The target is the large ribosomal RNA subunit accumulation protein YceD from a Candidatus Competibacteraceae bacterium.

Target sequence: MSQLPTRIDPIVMAAETRVLEGLLPLARMPRVCAIVEQPLDTVKLRLRGTLDEAGRSLLLGHVYTQISMQCQRCLQAVAVQIDADFALAAVHSEQEAALLPDNYEPLLLPLGEDVSLVELIEDEVLLNLPIVARHEVSECAASTKDVSTAADGAADDVYQPFAGLADLLAKRPD

Starting minibinder: SSLDKEVGRIVFRELKRLAEKNGLEEELELLRDAYERFRSGKRSERRFKAAVANMYLILRMKGDLDPSLRIIEEILEEN

In silico complex, binder last:
């Protein structure tokens, strides 16, 4: 595997059809390190630049890692696997982003700028983590049927930060 | 689907409150930056969602039981 660059230019990668493969240490990903139990692992990366039929600059990527997270039920370690493909389209405006096919994610690229490879891949790892990391019920030491609800006897003046949110969501299309 | 701007504002406000309660100043700075970019346009939504998920997971690891976290979890799963 070749050395991975610190920064990449998606436009150049797409125009030159470059391929990057390698390992990125989790220790260089501070947002991921804040949530994993053993941050000594690596992320296996494959990233390919290409142009699509419309001439869009694409980064087609794959990330693989296995990490240990805290189970949200029993608070002990649970294994989480990330094994995901992604497709990023370099765009320079919201208008361009709005025209992308649904399977492409916009990558905002200010003119004349490149991007940090580690930060880009860290985003992909974070986007693919389970929102709630839990053992299966049979594997969890603290298996219970119920999660505690709000305290009994709540007063009318209890802080309700999401008051009105259900109304907003009910009026949204889809 | 797209994250509604008003929903995003409320999510940020609640995560900011919880981050301050838990002494997560560095993590809050990253979330704030992502939120400010999100306010400016749809193209920043992906990074904001990642920052929200990251803060949510950190708060859950600290054992915070605030009811807002359950609602934020539901919003993340829907978007």

Every structure and outcome here comes from computer prediction, and nothing is measured in a lab.

Q: What does Tyr56→Glu + Ile58→Met do to the starting binder?

A: The pair is expected to hurt badly, and no reliable pose emerges. The original helix 3 side chains rest on the target's Ile131 and Ala34, respectively. Charge may suit hydrophobic Ile131 poorly, but either mutation could be responsible.

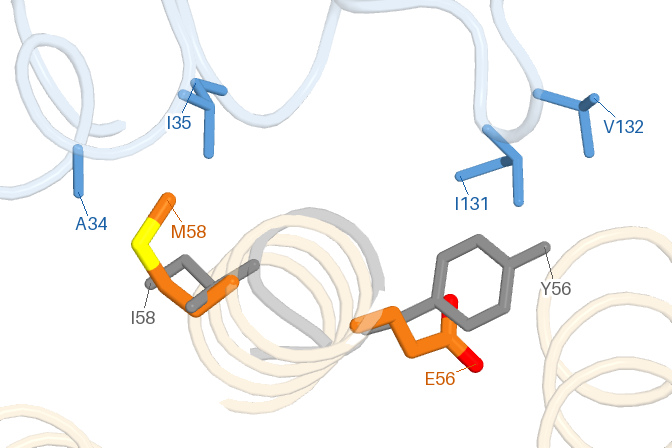
Tyr56→Glu + Ile58→Met overlaid on the earlier pose near target Ala34 and Ile131, with old side chains gray, new ones orange and target residues blue. In every panel, a dashed line is a polar contact in that particular model; some don't hold up in repeat predictions, and the text doesn't count them.

Q: What about Asp4→Trp + Val11→Met?

A: This is a better predicted binder and becomes the incumbent, the design to beat. Position 4 makes no lasting contact either way. In helix 1, Met11 grazes target Phe162 where valine had no stable partner, and binder Leu3 gains target Leu169. Extra hydrophobic contact may explain the gain.

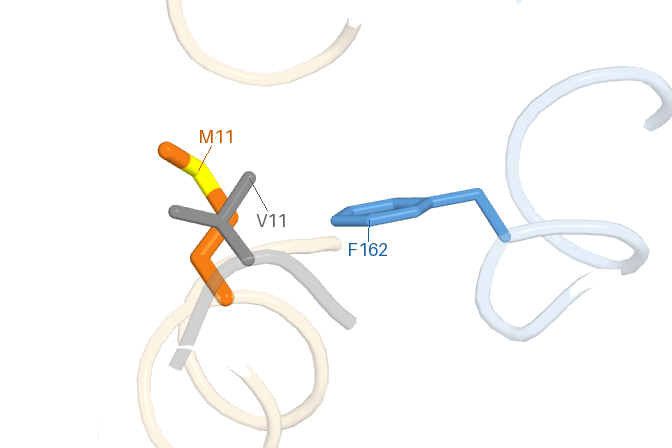
Val11→Met beside target Phe162.

Q: How does Trp4→Asp + Ala53→Lys fare?

A: It is expected to help greatly, and takes over as incumbent. Position 4, back to aspartate, still holds nothing. In helix 3, Lys53 replaces an unengaged alanine, hydrogen-bonding to the backbone of target Leu126, Leu127 and Leu129 and lying against them and Ile131. Its amine probably suits backbone carbonyls, and its long stem the hydrophobic side chains. The pose also shifts, adding salt bridges from binder Lys5 and Arg43 to target Glu94 and Glu113.

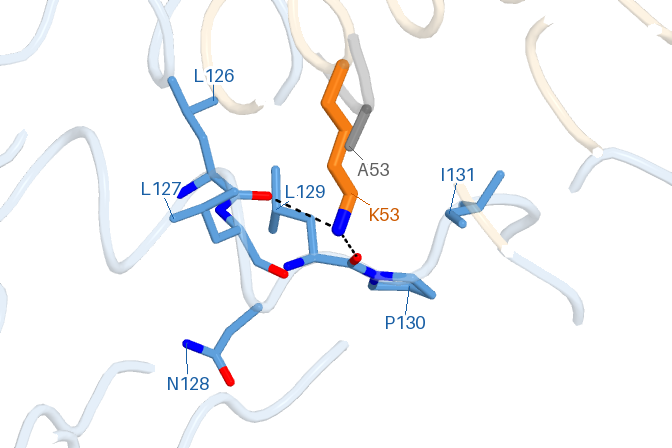
Ala53→Lys among target Leu126, Leu127, Leu129 and Ile131.

Q: And Arg9→Lys + Lys53→Tyr?

A: The result is a far poorer predicted binder, with no trustworthy pose. Position 9 stays positive, having sat near target Arg172. Tyrosine lacks the amine that bonds Lys53 to the target backbone, a plausible but unisolated cause.

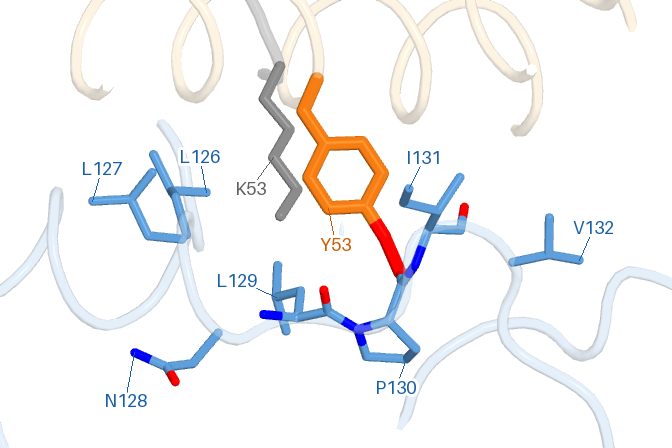
Lys53→Tyr with target Leu126 through Val132.

Q: What happens with Phe38→Tyr + Lys53→Trp?

A: Predicted binding suffers heavily. Trp53 lies against target Leu126, Leu129, Pro130 and Ile131 but makes none of lysine's backbone hydrogen bonds. In helix 2, position 38 loses its faint contact with target Glu94. This round cannot separate their effects.

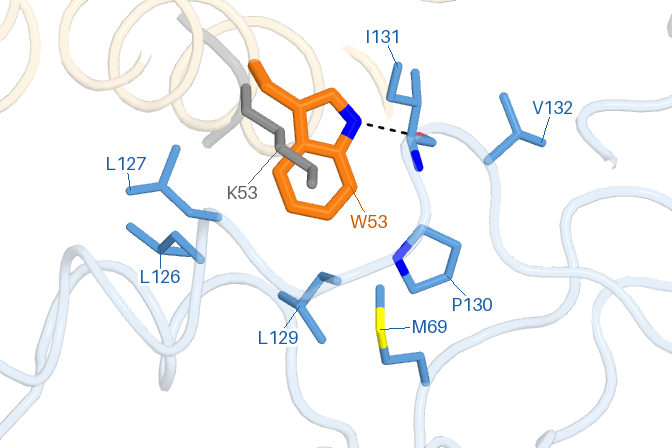
Lys53→Trp near target Leu126, Leu129, Pro130 and Ile131.

Q: Where does Arg46→Glu + Ala50→Gln lead?

A: It is expected to hurt severely, and the model cannot place the binder with confidence. Arg46 forms salt bridges with target Asp123 and Glu124, which would presumably repel glutamate. Glutamine may also crowd the spot where Ala50 meets target Asp123, Leu126 and Leu127.

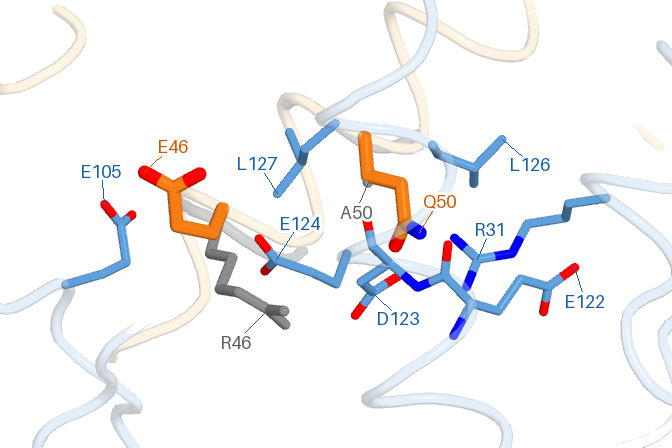
Arg46→Glu + Ala50→Gln overlaid on the earlier pose near target Asp123, Glu124, Leu126 and Leu127.

Q: What does Phe38→Tyr do alone?

A: It makes a much poorer predicted binder. Both rings only brush target Glu94, yet binder Ser44 and Arg46 lose hydrogen bonds to the backbone of target Pro106 and Leu120. Local contacts do not explain this, but it means the earlier loss cannot be pinned on Trp53.

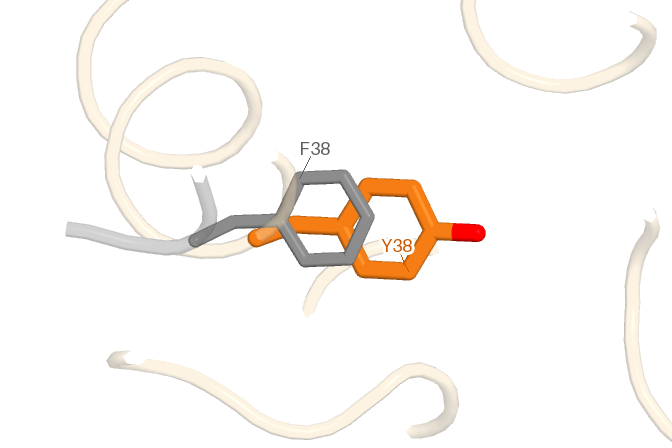
Phe38→Tyr, with no target residue close enough to draw.

Q: How about Arg9→Tyr + Ile71→Tyr?

A: Together they are expected to hurt a great deal. Tyr9 removes a positive charge near target Arg172 but finds no partner. In helix 4, Ile71 touches target Gly164 and Leu168, whereas tyrosine keeps only Leu168, perhaps because its ring fits poorly.

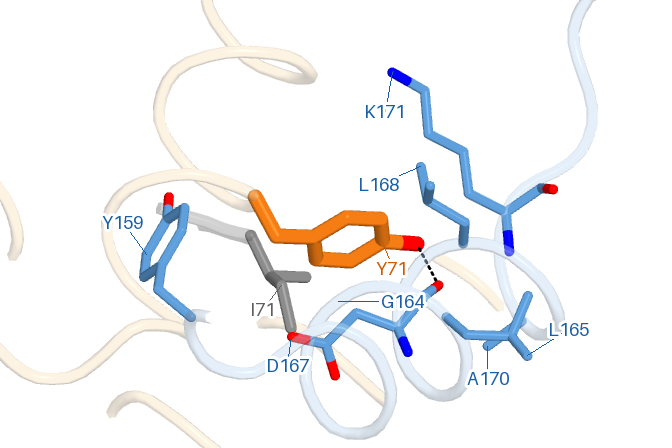
Ile71→Tyr near target Gly164, Leu165 and Leu168.

Q: What comes of Arg13→Asp + Ser44→Phe?

A: A far poorer predicted binder results, in a shifted pose. Arg13, in helix 1, hydrogen-bonds to the backbone of target Leu168 and Lys171, which aspartate fails to do. Loop residue Phe44 contacts target Glu94, Ala97 and Pro106 but gives up serine's bond to the Pro106 backbone. The new packing apparently cannot compensate.

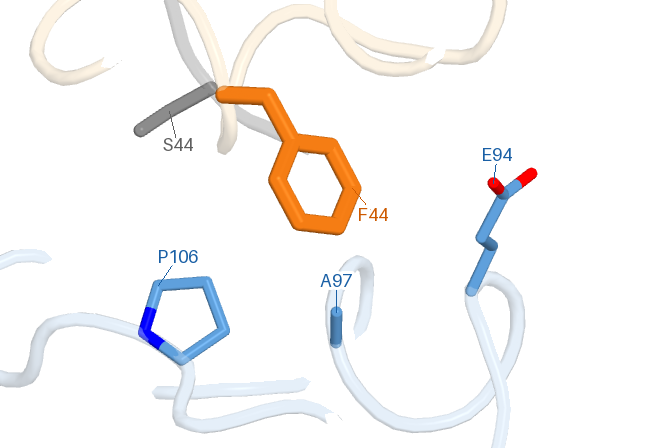
Ser44→Phe near target Glu94, Ala97 and Pro106, with the old binder overlaid on the new pose.

Q: And Arg13→Glu + Ala50→Val?

A: These are expected to hurt sharply. Glu13 also loses arginine's backbone bonds, consistent with an acid being unable to donate them. Val50 keeps alanine's neighbours, target Asp123, Leu126 and Leu127, but the pose moves, so its bulk may contribute.

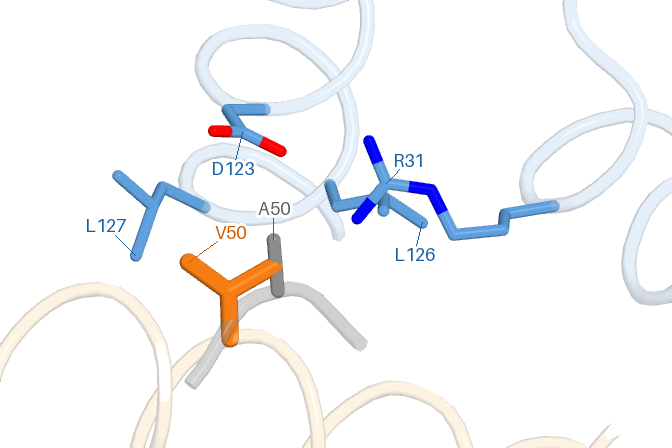
Ala50→Val against target Asp123, Leu126 and Leu127.

Q: What is the effect of Arg70→Ile?

A: Predicted binding falls steeply. Neither side chain holds the target consistently from this helix 4 position, so direct contacts offer no explanation. Elsewhere, binder Arg43 loses its salt bridge to target Glu113, and Arg46 its bond to the target's Leu120 backbone.

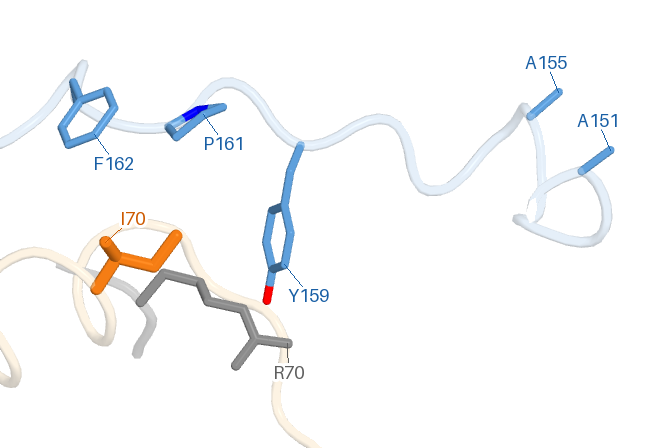
Arg70→Ile near target Tyr159, Pro161 and Phe162.

Q: How does Asn54→Glu + Arg70→Glu compare?

A: It is a much poorer predicted binder. Glu54 gains a salt bridge with target Arg31 but gives up asparagine's bond to that residue's backbone and its contact with target Leu126. Binder Lys53 also loses its Leu126 bond. Glu70 finds no partner, yet having seen Arg70 replaced alone, we cannot simply blame Glu54.

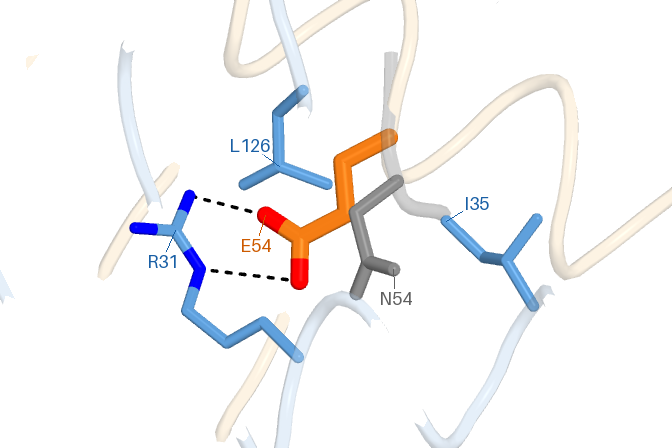
Asn54→Glu beside target Arg31, Ile35 and Leu126.

Q: What about Ile71→Met?

A: This mutation is expected to hurt. Methionine keeps neither of isoleucine's contacts, with target Gly164 and Leu168. Both side chains are hydrophobic, so the compact, branched shape may be what matters.

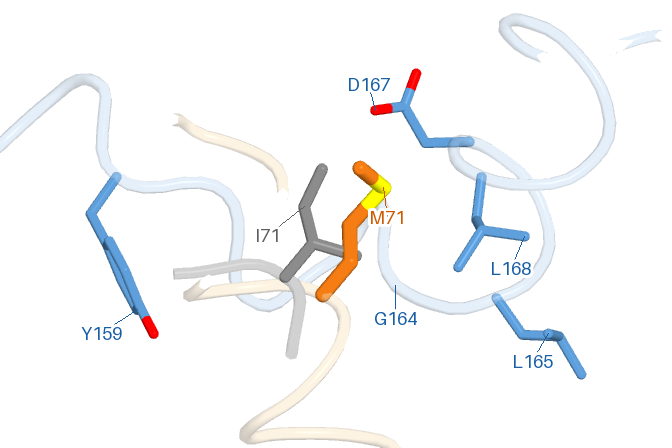
Ile71→Met near target Gly164, Leu165 and Leu168.

Q: What does Arg9→Tyr + Arg43→Val bring?

A: The variant is a poorer predicted binder. In a shifted pose, Tyr9 now hydrogen-bonds to target Asp174. Val43, in a loop, only skims target Leu108 and forfeits arginine's salt bridge with target Glu113, a loss that may outweigh the new bond.

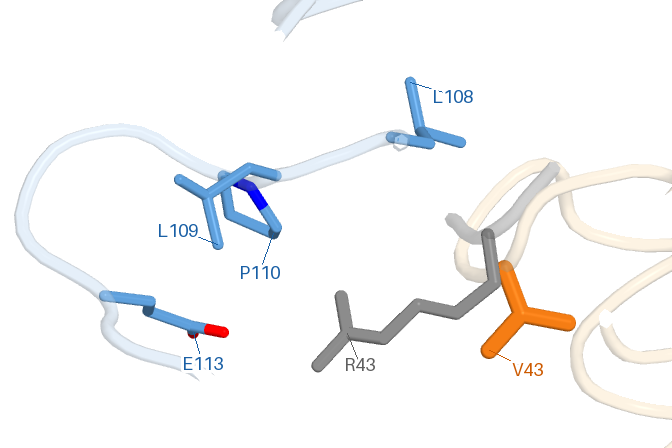
Arg43→Val near target Leu108, Leu109 and Glu113.

Q: And Arg47→Ser?

A: It is expected to help, and becomes the incumbent. In helix 3, Arg47 forms salt bridges with target Glu119 and Asp123 but also sits near the positive target Arg31. Serine gives up those bridges and hydrogen-bonds to Asp123. Relief from repulsion or crowding may more than repay the trade.

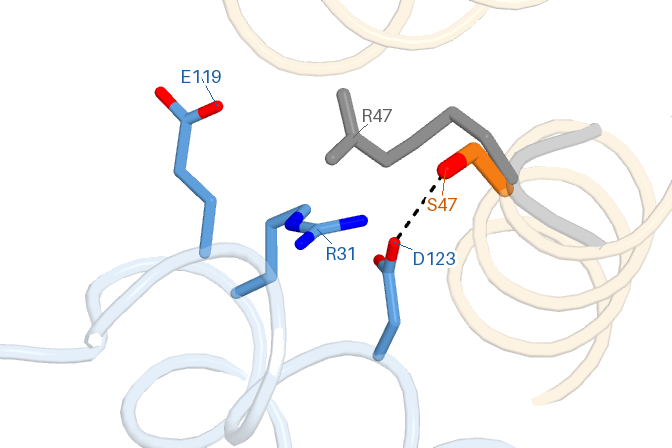
Arg47→Ser among target Arg31, Glu119 and Asp123.

Q: What happens with Ile71→Val?

A: Predicted binding is essentially unchanged, so the incumbent stays. Valine keeps isoleucine's current contacts with target Gly164, Leu165 and Leu168 and adds Phe162. Its similar branching probably preserves the fit.

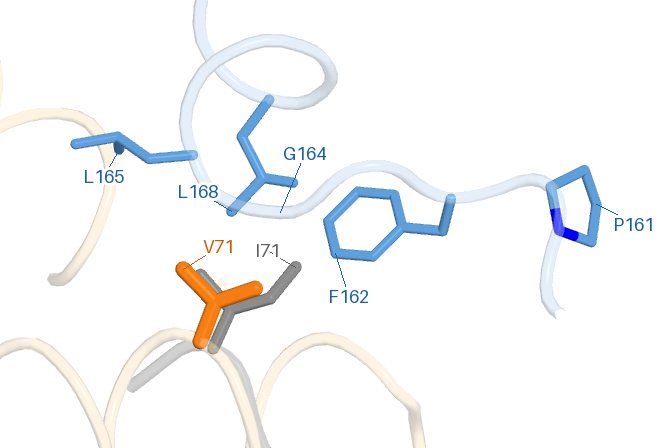
Ile71→Val against target Phe162, Gly164, Leu165 and Leu168.

The best design carries Val11→Met + Arg47→Ser + Ala53→Lys and is a far better predicted binder than the start, with a confidently modelled interface.

Its sequence: SSLDKEVGRIMFRELKRLAEKNGLEEELELLRDAYERFRSGKRSERSFKAAVKNMYLILRMKGDLDPSLRIIEEILEEN

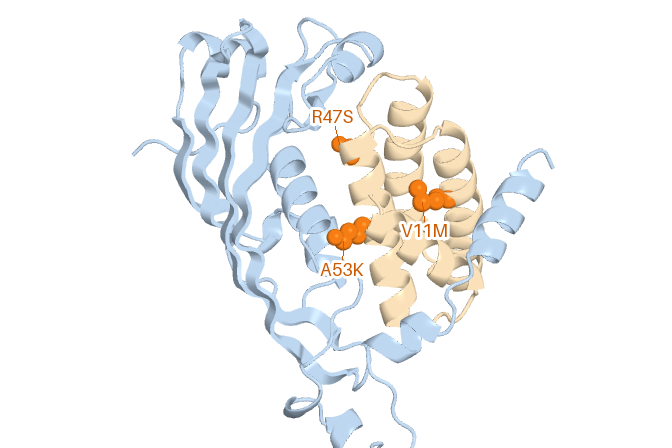
The final complex, with the target pale blue, the binder pale orange and side chains that differ from the start as orange spheres.

So what does this target want? The predictions favor an interface carried by the binder's helix 3. Arg46 supplies positive charge to target Asp123 and Glu124, Lys53 donates hydrogen bonds to the target backbone at Leu126, Leu127 and Leu129, and Asn54 bonds to the backbone of target Arg31. Small residues suit positions 47 (serine) and 50 (alanine). Tyr56, Leu57, Ile58 and Met61 cover the target's hydrophobic Ala34, Ile35, Leu129 and Ile131.

Around this core, the predictions favor Arg43 facing target Glu113, Ser44 bonded to the target's Pro106 backbone, and isoleucine or valine at 71. They also favor keeping Phe38, for unclear reasons, and Arg70, which in the final model pairs with target Asp157.

The clearest substitutions to avoid are Tyr38, Ile70 and Met71, each tested alone. Acids at 13, 46, 54 or 56 and aromatics at 44, 53 or 71 are also suspect, although each was tried only alongside another mutation.